The starting design is an 81-residue minibinder of three helices, set against a GGDEF domain protein from Sphingobium.

Target sequence: MRQRPPADESGHAIVDFLDEHRLPHSPENYGFAHTYFEGADEAHFMAVANLIDGGYRLRQEDVRAISAPADLHGTATTIGELSTEVMHIIGATAQEANAFVKTLTLTAAELVSADGSIHSAVARMVSVA

Starting binder sequence: SPEREEELAEQLAKVVDALRRGDPEAAREELEKLVKLLEELAESADSEKEKEALERFIEKMEEAFEPTIEKVEKILERLRR

Backbone model:
């Protein structure tokens, strides 16, 4: 009997599961894995569990074959959860990009504060970013 | 030279865009191009003081880039796990 993983840690388990099977981290694949870990759809759970028993690596066509009916039932909840995690990750990389630009702005002000065409060019460059 | 200034701004925007979308390999490539443009600007500097200031800016930019790229790569590793 396969054990159902804890639902409250499903985000990390989902990413690990997709990586183990070399499946892209798409909304479709994330929703597929989430439905499996949630476990409320017994048919979906058993289809996945039976297929991967013994180490079979899932392929995209397996995901598509198993997921077709589940898209109608759990898609809205799964999409909401995926959107929150994706938005957090996208925000984190954007925040790092913004911090980089801020550092460049401060560095430009500090290092090229003397009058000159070089100072103007660098200041303009960082202000547009 | 307004054309040179716009070219620098566009190149920096490409670096920033690559970082924002989580593409560190693209960000490294675009940074190399930006460094080359800044080095060309340094060669055209009116004085040695301006050249040295710009060279120090390039060094500081590369120093800031490394921890930025490491953090982006760690964020991506978390997604892949």

The binder's first and third helices lie along a mostly helical, largely nonpolar surface running from target Ile89 to Ala129. In the middle, binder Leu12, Phe57 and Met61 gather around target Leu104. Polar links come from binder Glu5, Arg20 and Glu50, while the second helix adds a contact through Leu41. Every structure and verdict here is a computed prediction, not a laboratory measurement. Each mutant is made from, and compared with, the best design so far, called the current lead.

Problem: What would you expect if p.Arg81Tyr were applied to the binder?

Solution: Expect roughly unchanged binding. The binder's last residue sits in a loop, and neither arginine nor tyrosine keeps a lasting contact with the target, so the new ring apparently has nothing to settle against. The starting design remains the current lead.

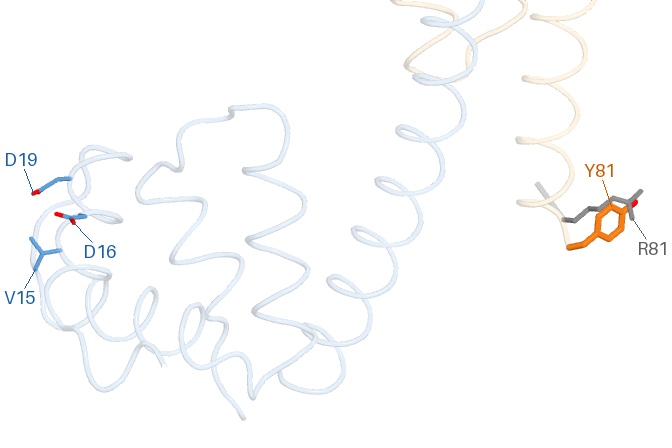
The p.Arg81Tyr swap, with the old side chain in gray, the new one in orange, and target Val15, Asp16 and Asp19 in blue. In every panel, a dashed line is a polar contact in that particular model; some don't hold up in repeat predictions, and the text doesn't count them.

Problem: Would p.Arg81Ser help or hurt the interaction?

Solution: Neither, really, in the prediction. A small polar serine engages the target no more than arginine does, suggesting that size and charge matter little at this terminus. The swap is not kept.

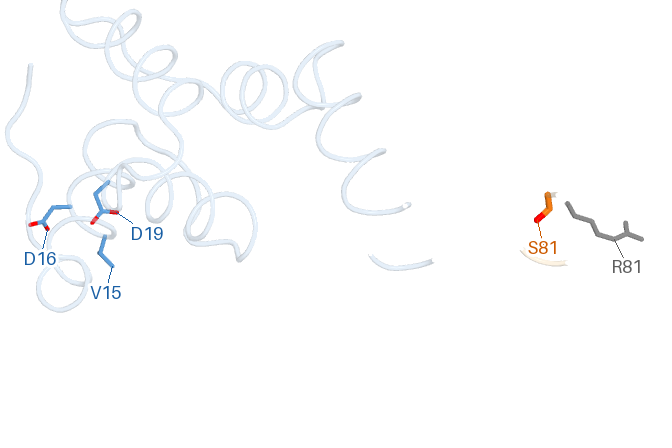
The p.Arg81Ser swap, with target Val15, Asp16 and Asp19.

Problem: Tell me whether p.Glu50Val leaves binding better or worse than in the current lead.

Solution: Worse, as modelled. Binder Glu50, in the third helix, hydrogen-bonds to the backbone of target Ser117 and rests against target Ile118. Valine's side chain cannot make that bond and is less suited to a helix, either of which could explain the loss. The mutant has no reliable placement and is dropped.

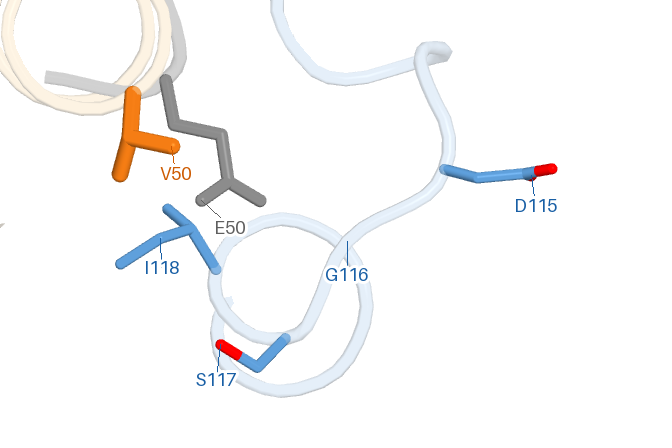
The p.Glu50Val swap overlaid on the earlier pose, with target Asp115 through Ile118.

Problem: Label p.Asp46Trp as a gain, a loss or neutral for binding.

Solution: Neutral, by prediction. Binder Asp46, in a loop, only grazes target Ser117, whereas tryptophan lies against target Ile118. Binder Leu34 also reaches target Met125, but binder Leu41 loses target Ile118, and binder Glu50 ends up near the like charge of target Asp115. These changes may cancel, and Asp46 stays.

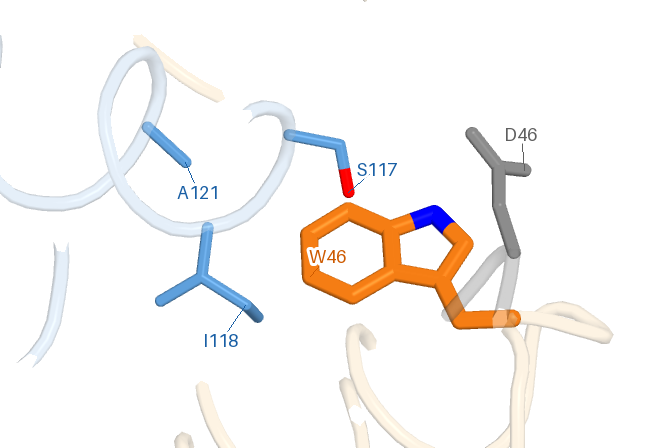
The p.Asp46Trp swap, with target Ser117, Ile118 and Ala121.

Problem: What would you expect from p.Arg20Leu?

Solution: Expect weaker binding, likely. From the first helix, binder Arg20 lies across target Ala94 and Ala97, makes a backbone hydrogen bond to target Thr93, and hydrogen-bonds to target Asn98. Leucine offers hydrocarbon without the reach or polar tip, which this patch seems to favor. The mutant's position on the target is uncertain, and Arg20 stays.

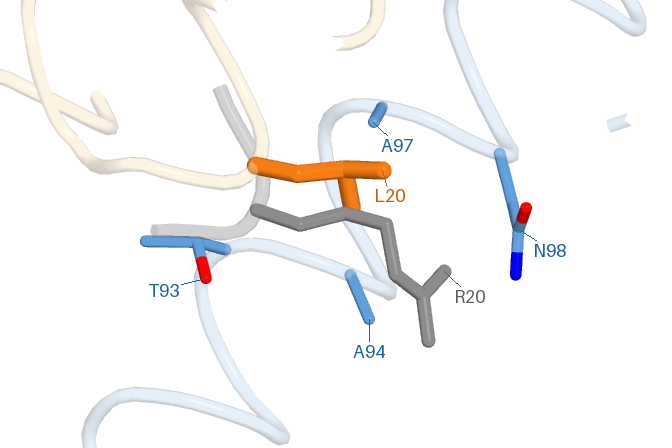
The p.Arg20Leu swap, with target Thr93, Ala94, Ala97 and Asn98.

Problem: Would p.Phe57Trp help or hurt?

Solution: Hurt, according to the prediction. Binder Phe57 extends from the third helix into a patch formed by target Leu104, Thr107, Ala108, Leu111, Val122 and Met125. Tryptophan's double ring may be too bulky for such enclosed surroundings, though there is no dependable structure to show a clash. The swap is discarded.

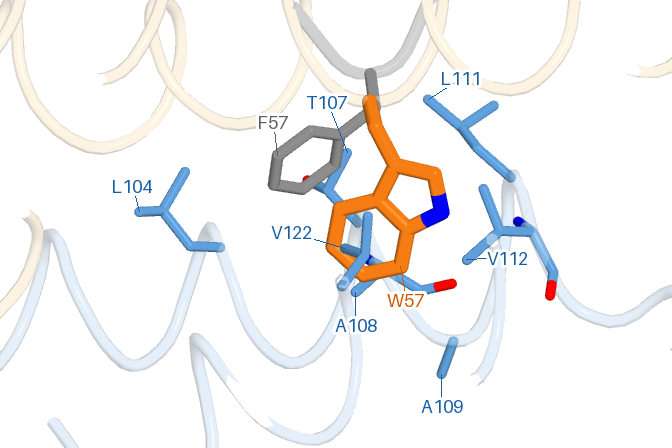
The p.Phe57Trp swap overlaid on the earlier pose, with target Leu104, Thr107, Ala108, Leu111 and Val122.

Problem: Tell me whether p.Phe57Leu makes binding better or worse.

Solution: Worse, as computed. Leucine remains nonpolar but has less surface to offer the patch around target Leu104 and Met125, and the mutant finds no convincing fit. In this particular sequence, the ring's coverage may be hard to spare. The starting design is still the current lead.

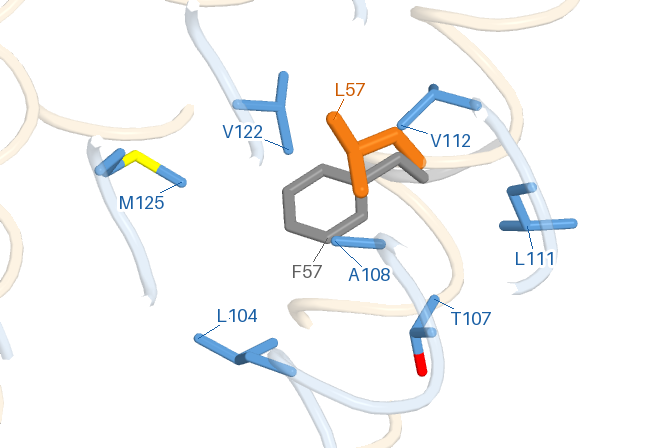
The p.Phe57Leu swap overlaid on the earlier pose, with target Leu104, Leu111, Val122 and Met125.

Problem: Is p.Glu5Gln a gain, a loss or neutral?

Solution: A predicted loss. Binder Glu5, early in the first helix, touches target Ala121 and forms a salt bridge with target Arg124. Glutamine has nearly the same shape without the charge, so an acidic group seems useful here, although the mutant's own contacts are uncertain. Glu5 stays.

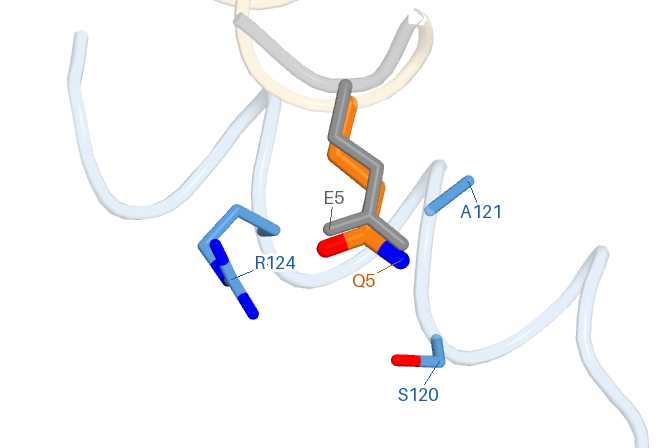
The p.Glu5Gln swap overlaid on the earlier pose, with target Ser120, Ala121 and Arg124.

Problem: What would you expect if the binder carried p.Leu12Tyr?

Solution: Expect stronger binding, probably. Tyrosine keeps the partners of this first-helix position, target Leu104, Met125, Val126 and Ala129, and may fill the space among them more fully. Elsewhere, binder Val16 gains target Ala129 and binder Leu34 gains target Met125, while binder Met61 loses target Phe100. This mutant becomes the current lead.

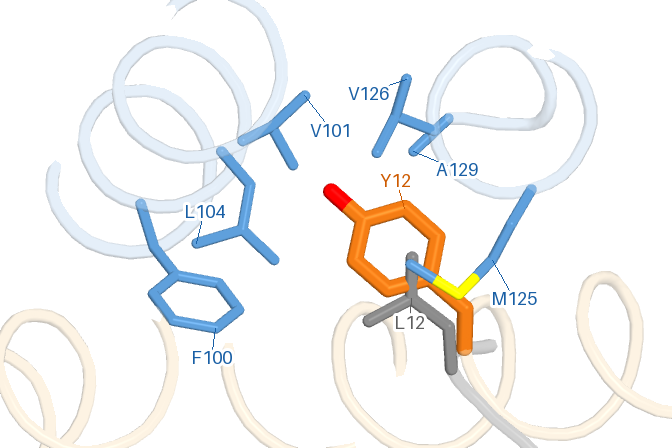
The p.Leu12Tyr swap, with target Leu104, Met125, Val126 and Ala129.

Problem: Would p.Leu79Ala help or hurt the interaction?

Solution: Help, in the prediction. Near the end of the binder's third helix, alanine meets target Ile89 just as leucine does, and a methyl group may sit there more comfortably. The contacts do not explain the gain, since binder Ile75 loses target Ile89 and binder Glu5 loses its salt bridge to target Arg124. That bridge thus appears dispensable here. Ala79 is carried forward.

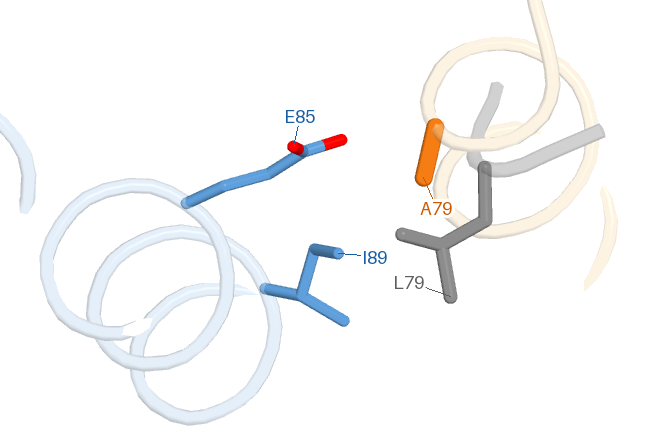
The p.Leu79Ala swap, with target Glu85 and Ile89.

Problem: Tell me whether p.Ala79Ile does better or worse than the current lead.

Solution: Worse, in modelled binding. Isoleucine still touches target Ile89, so no lost contact accounts for the result. With alanine preferred over both leucine and isoleucine, this end of the interface seems to suit a small side chain. Ala79 stays.

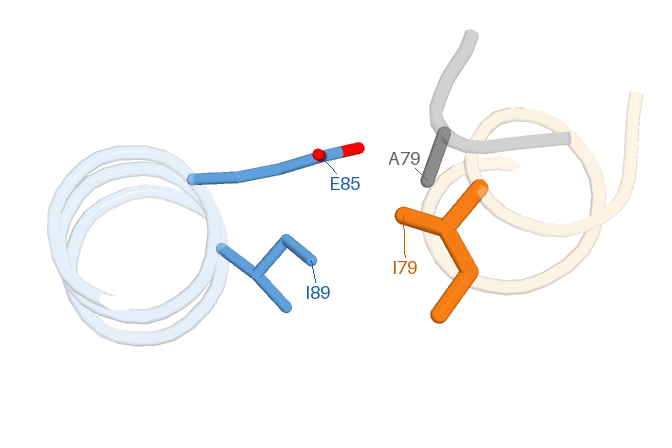
The p.Ala79Ile swap, with target Glu85 and Ile89.

Problem: Label the p.Tyr12Asn/p.Leu19Phe mutant as a gain, a loss or neutral.

Solution: A large predicted loss. Both swaps are in the first helix. Asparagine puts a short polar group where tyrosine covers target Leu104, Met125, Val126 and Ala129, while phenylalanine adds bulk where leucine meets target Ala97 and Phe100. No trustworthy arrangement emerges, and either swap or both could be responsible. Neither is kept.

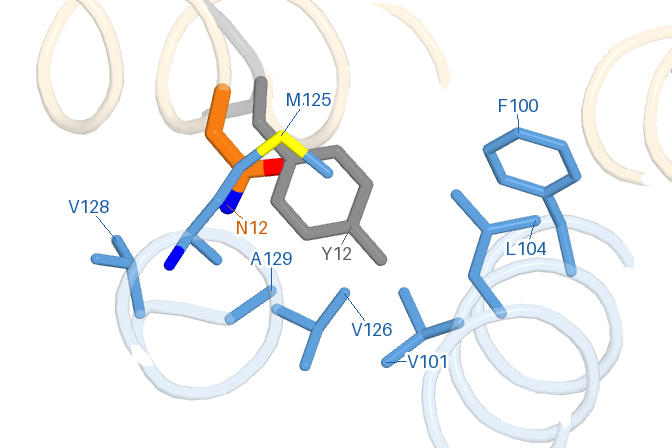
The p.Tyr12Asn swap overlaid on the earlier pose, with target Leu104, Met125, Val126 and Ala129.

Problem: What would you expect from p.Met61Lys?

Solution: Expect much weaker binding. Binder Met61, in the third helix, rests on target Leu104. Lysine is similarly long and flexible, but burying its charged tip in the nonpolar center of the interface is probably costly. The mutant cannot be placed with confidence, and Met61 stays.

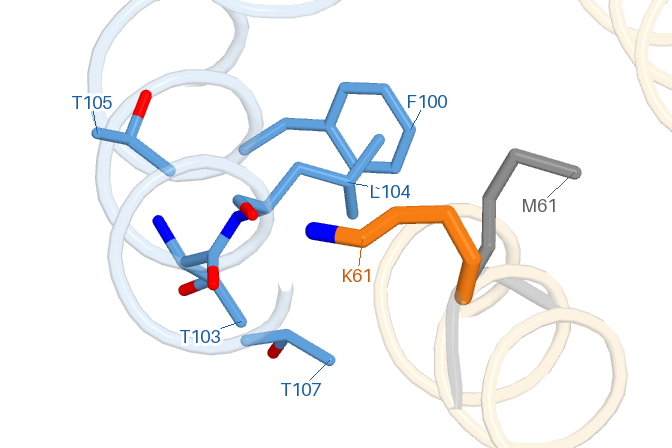
The p.Met61Lys swap overlaid on the earlier pose, with target Phe100, Thr103, Leu104 and Thr107.

Problem: Would p.Phe57Leu help or hurt the current lead?

Solution: Help, the prediction now says. Leucine keeps target Thr107, Ala108 and Val122 while giving up target Leu104 and Met125. Binder Asp46 gains packing and a hydrogen bond with target Ser117, and binder Glu5 reaches target Ser120.

The same swap is unfavorable in the starting design, which differs only in lacking Tyr12 and Ala79. Since binder Tyr12 also covers target Leu104 and Met125, it may make a second ring there unnecessary, though a role for binder Ala79 cannot be excluded. Leu57 is carried forward.

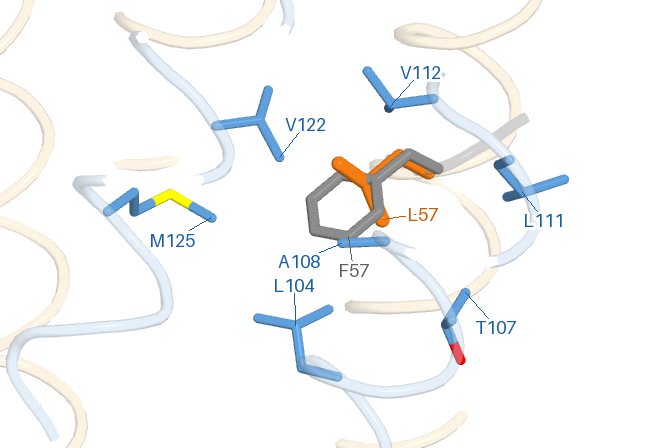
The p.Phe57Leu swap, with target Leu104, Thr107, Ala108, Val122 and Met125.

Problem: Tell me whether p.Val72Ile leaves binding better or worse.

Solution: Better, as computed. Binder Val72, in the third helix, touches target Thr93. Isoleucine, one carbon larger, keeps that contact and also reaches target Glu96, plausibly closing a small gap between the helices. Ile72 joins the current lead.

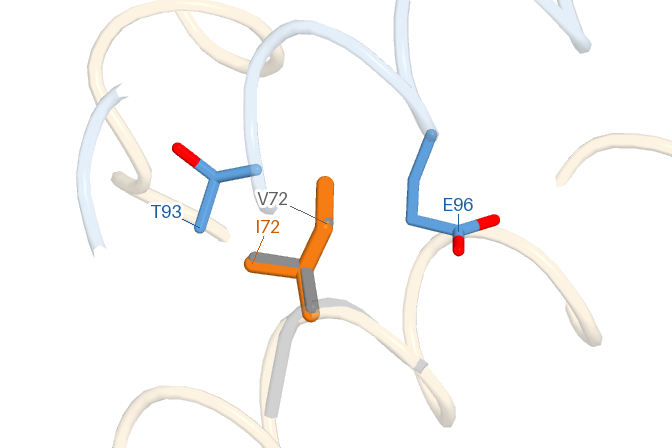
The p.Val72Ile swap, with target Thr93 and Glu96.

Problem: Does p.Tyr12Phe count as a gain, a loss or neutral?

Solution: A large loss in predicted binding. Without its hydroxyl, the ring still meets target Leu104, Met125 and Val126 but no longer reaches target Ala129. Binder Val16 loses that same alanine, and binder Leu8 loses target Ala121. The hydroxyl may help seat the first helix through its reach or polarity, although no hydrogen bond from it to the target is seen. Tyr12 stays.

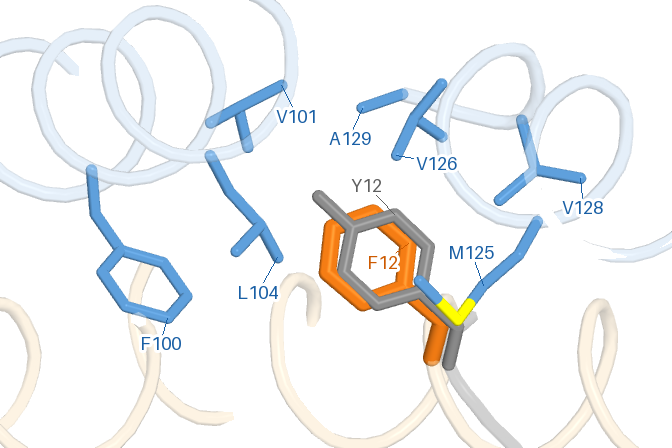
The p.Tyr12Phe swap, with target Leu104, Met125, Val126 and Ala129.

Problem: What would you expect if p.Met61Ile were applied?

Solution: Expect far weaker binding. In the current lead, binder Met61 touches both Phe100 and Leu104 of the target, whereas the mutant has no well-defined fit. Since isoleucine fares badly as well as lysine, being nonpolar seems insufficient, and the site may also need methionine's slender, unbranched shape. The swap is dropped.

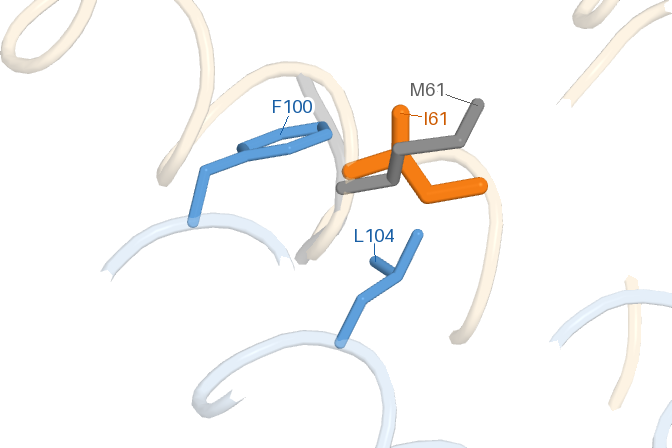
The p.Met61Ile swap, with target Phe100 and Leu104.

Problem: Would p.Ala13Leu/p.Arg56Lys help or hurt?

Solution: Help, as modelled. In the first helix, binder Ala13 hardly reaches target Val128, while leucine lies against target Val128 and Ala129. In the third, lysine preserves arginine's contact with target Leu111 and its positive charge. The added nonpolar packing is a plausible explanation, but neither swap is tested alone, so the gain belongs to the pair. Both are carried forward.

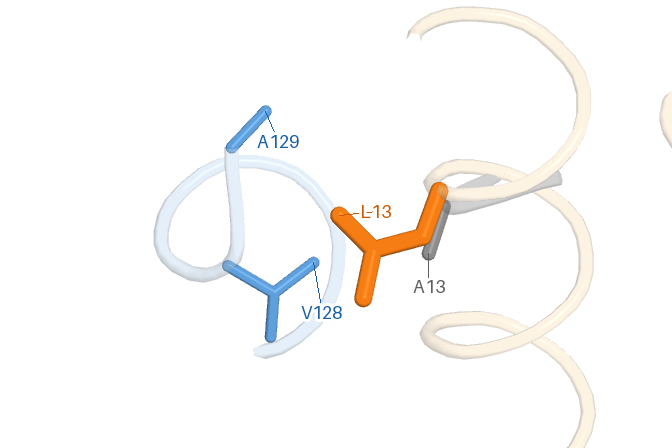
The p.Ala13Leu swap, with target Val128 and Ala129.

Problem: Tell me whether p.Leu8Met leaves binding better or worse than in the current lead.

Solution: Far worse, by prediction. Binder Leu8, in the first helix, sits against target Ala121 and Met125. Methionine is also nonpolar, but it is longer and more flexible and may not reproduce leucine's compact fit. Without a reliable structure, the size of the loss remains unexplained. Leu8 stays.

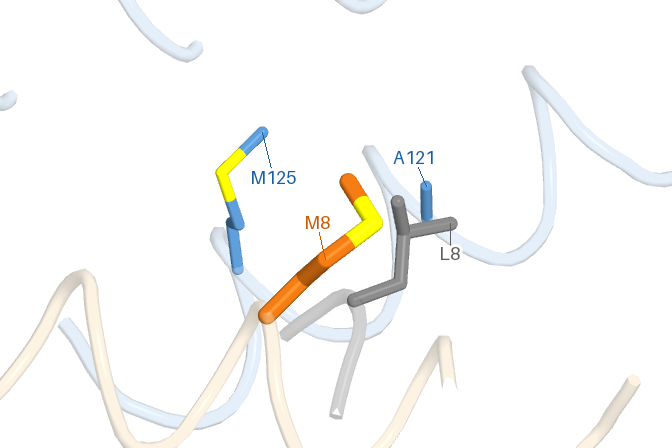
The p.Leu8Met swap, with target Ala121 and Met125.

The best design overall carries p.Leu12Tyr/p.Ala13Leu/p.Arg56Lys/p.Phe57Leu/p.Val72Ile/p.Leu79Ala. It is predicted to bind far better than the starting design, and its interface is modelled with confidence.

Final binder sequence: SPEREEELAEQYLKVVDALRRGDPEAAREELEKLVKLLEELAESADSEKEKEALEKLIEKMEEAFEPTIEKIEKILERARR

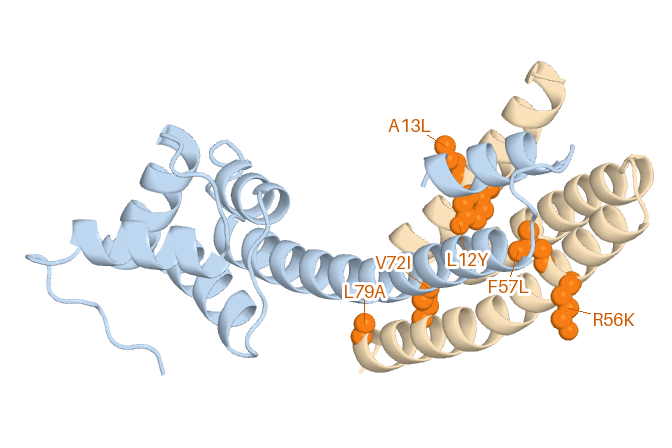
The whole final complex, with the target in pale blue, the binder in pale orange, and side chains that differ from the start as orange spheres.

The predictions favor a binder whose first and third helices closely match the nonpolar surface around target Phe100, Leu104 and Met125. On the binder, that means branched leucine at position 8, tyrosine with its hydroxyl at 12, and flexible, uncharged methionine at 61. Position 57 depends on the rest of the sequence, with phenylalanine preferred at the start and leucine once Tyr12 and Ala79 are present.

Around this center, the favored binder residues are glutamate at 5 and 50, a long, hydrogen-bonding arginine at 20, Leu13 together with Lys56, isoleucine at 72 and a small alanine at 79. The swaps tried at loop positions 46 and 81 make little difference. The predictions argue against charge or branching at binder position 61, tryptophan at 57, bulk at 79, and removing the charged side chains at 5, 20 and 50. They also warn against assuming that a similar residue will do, as with methionine at 8 or phenylalanine at 12.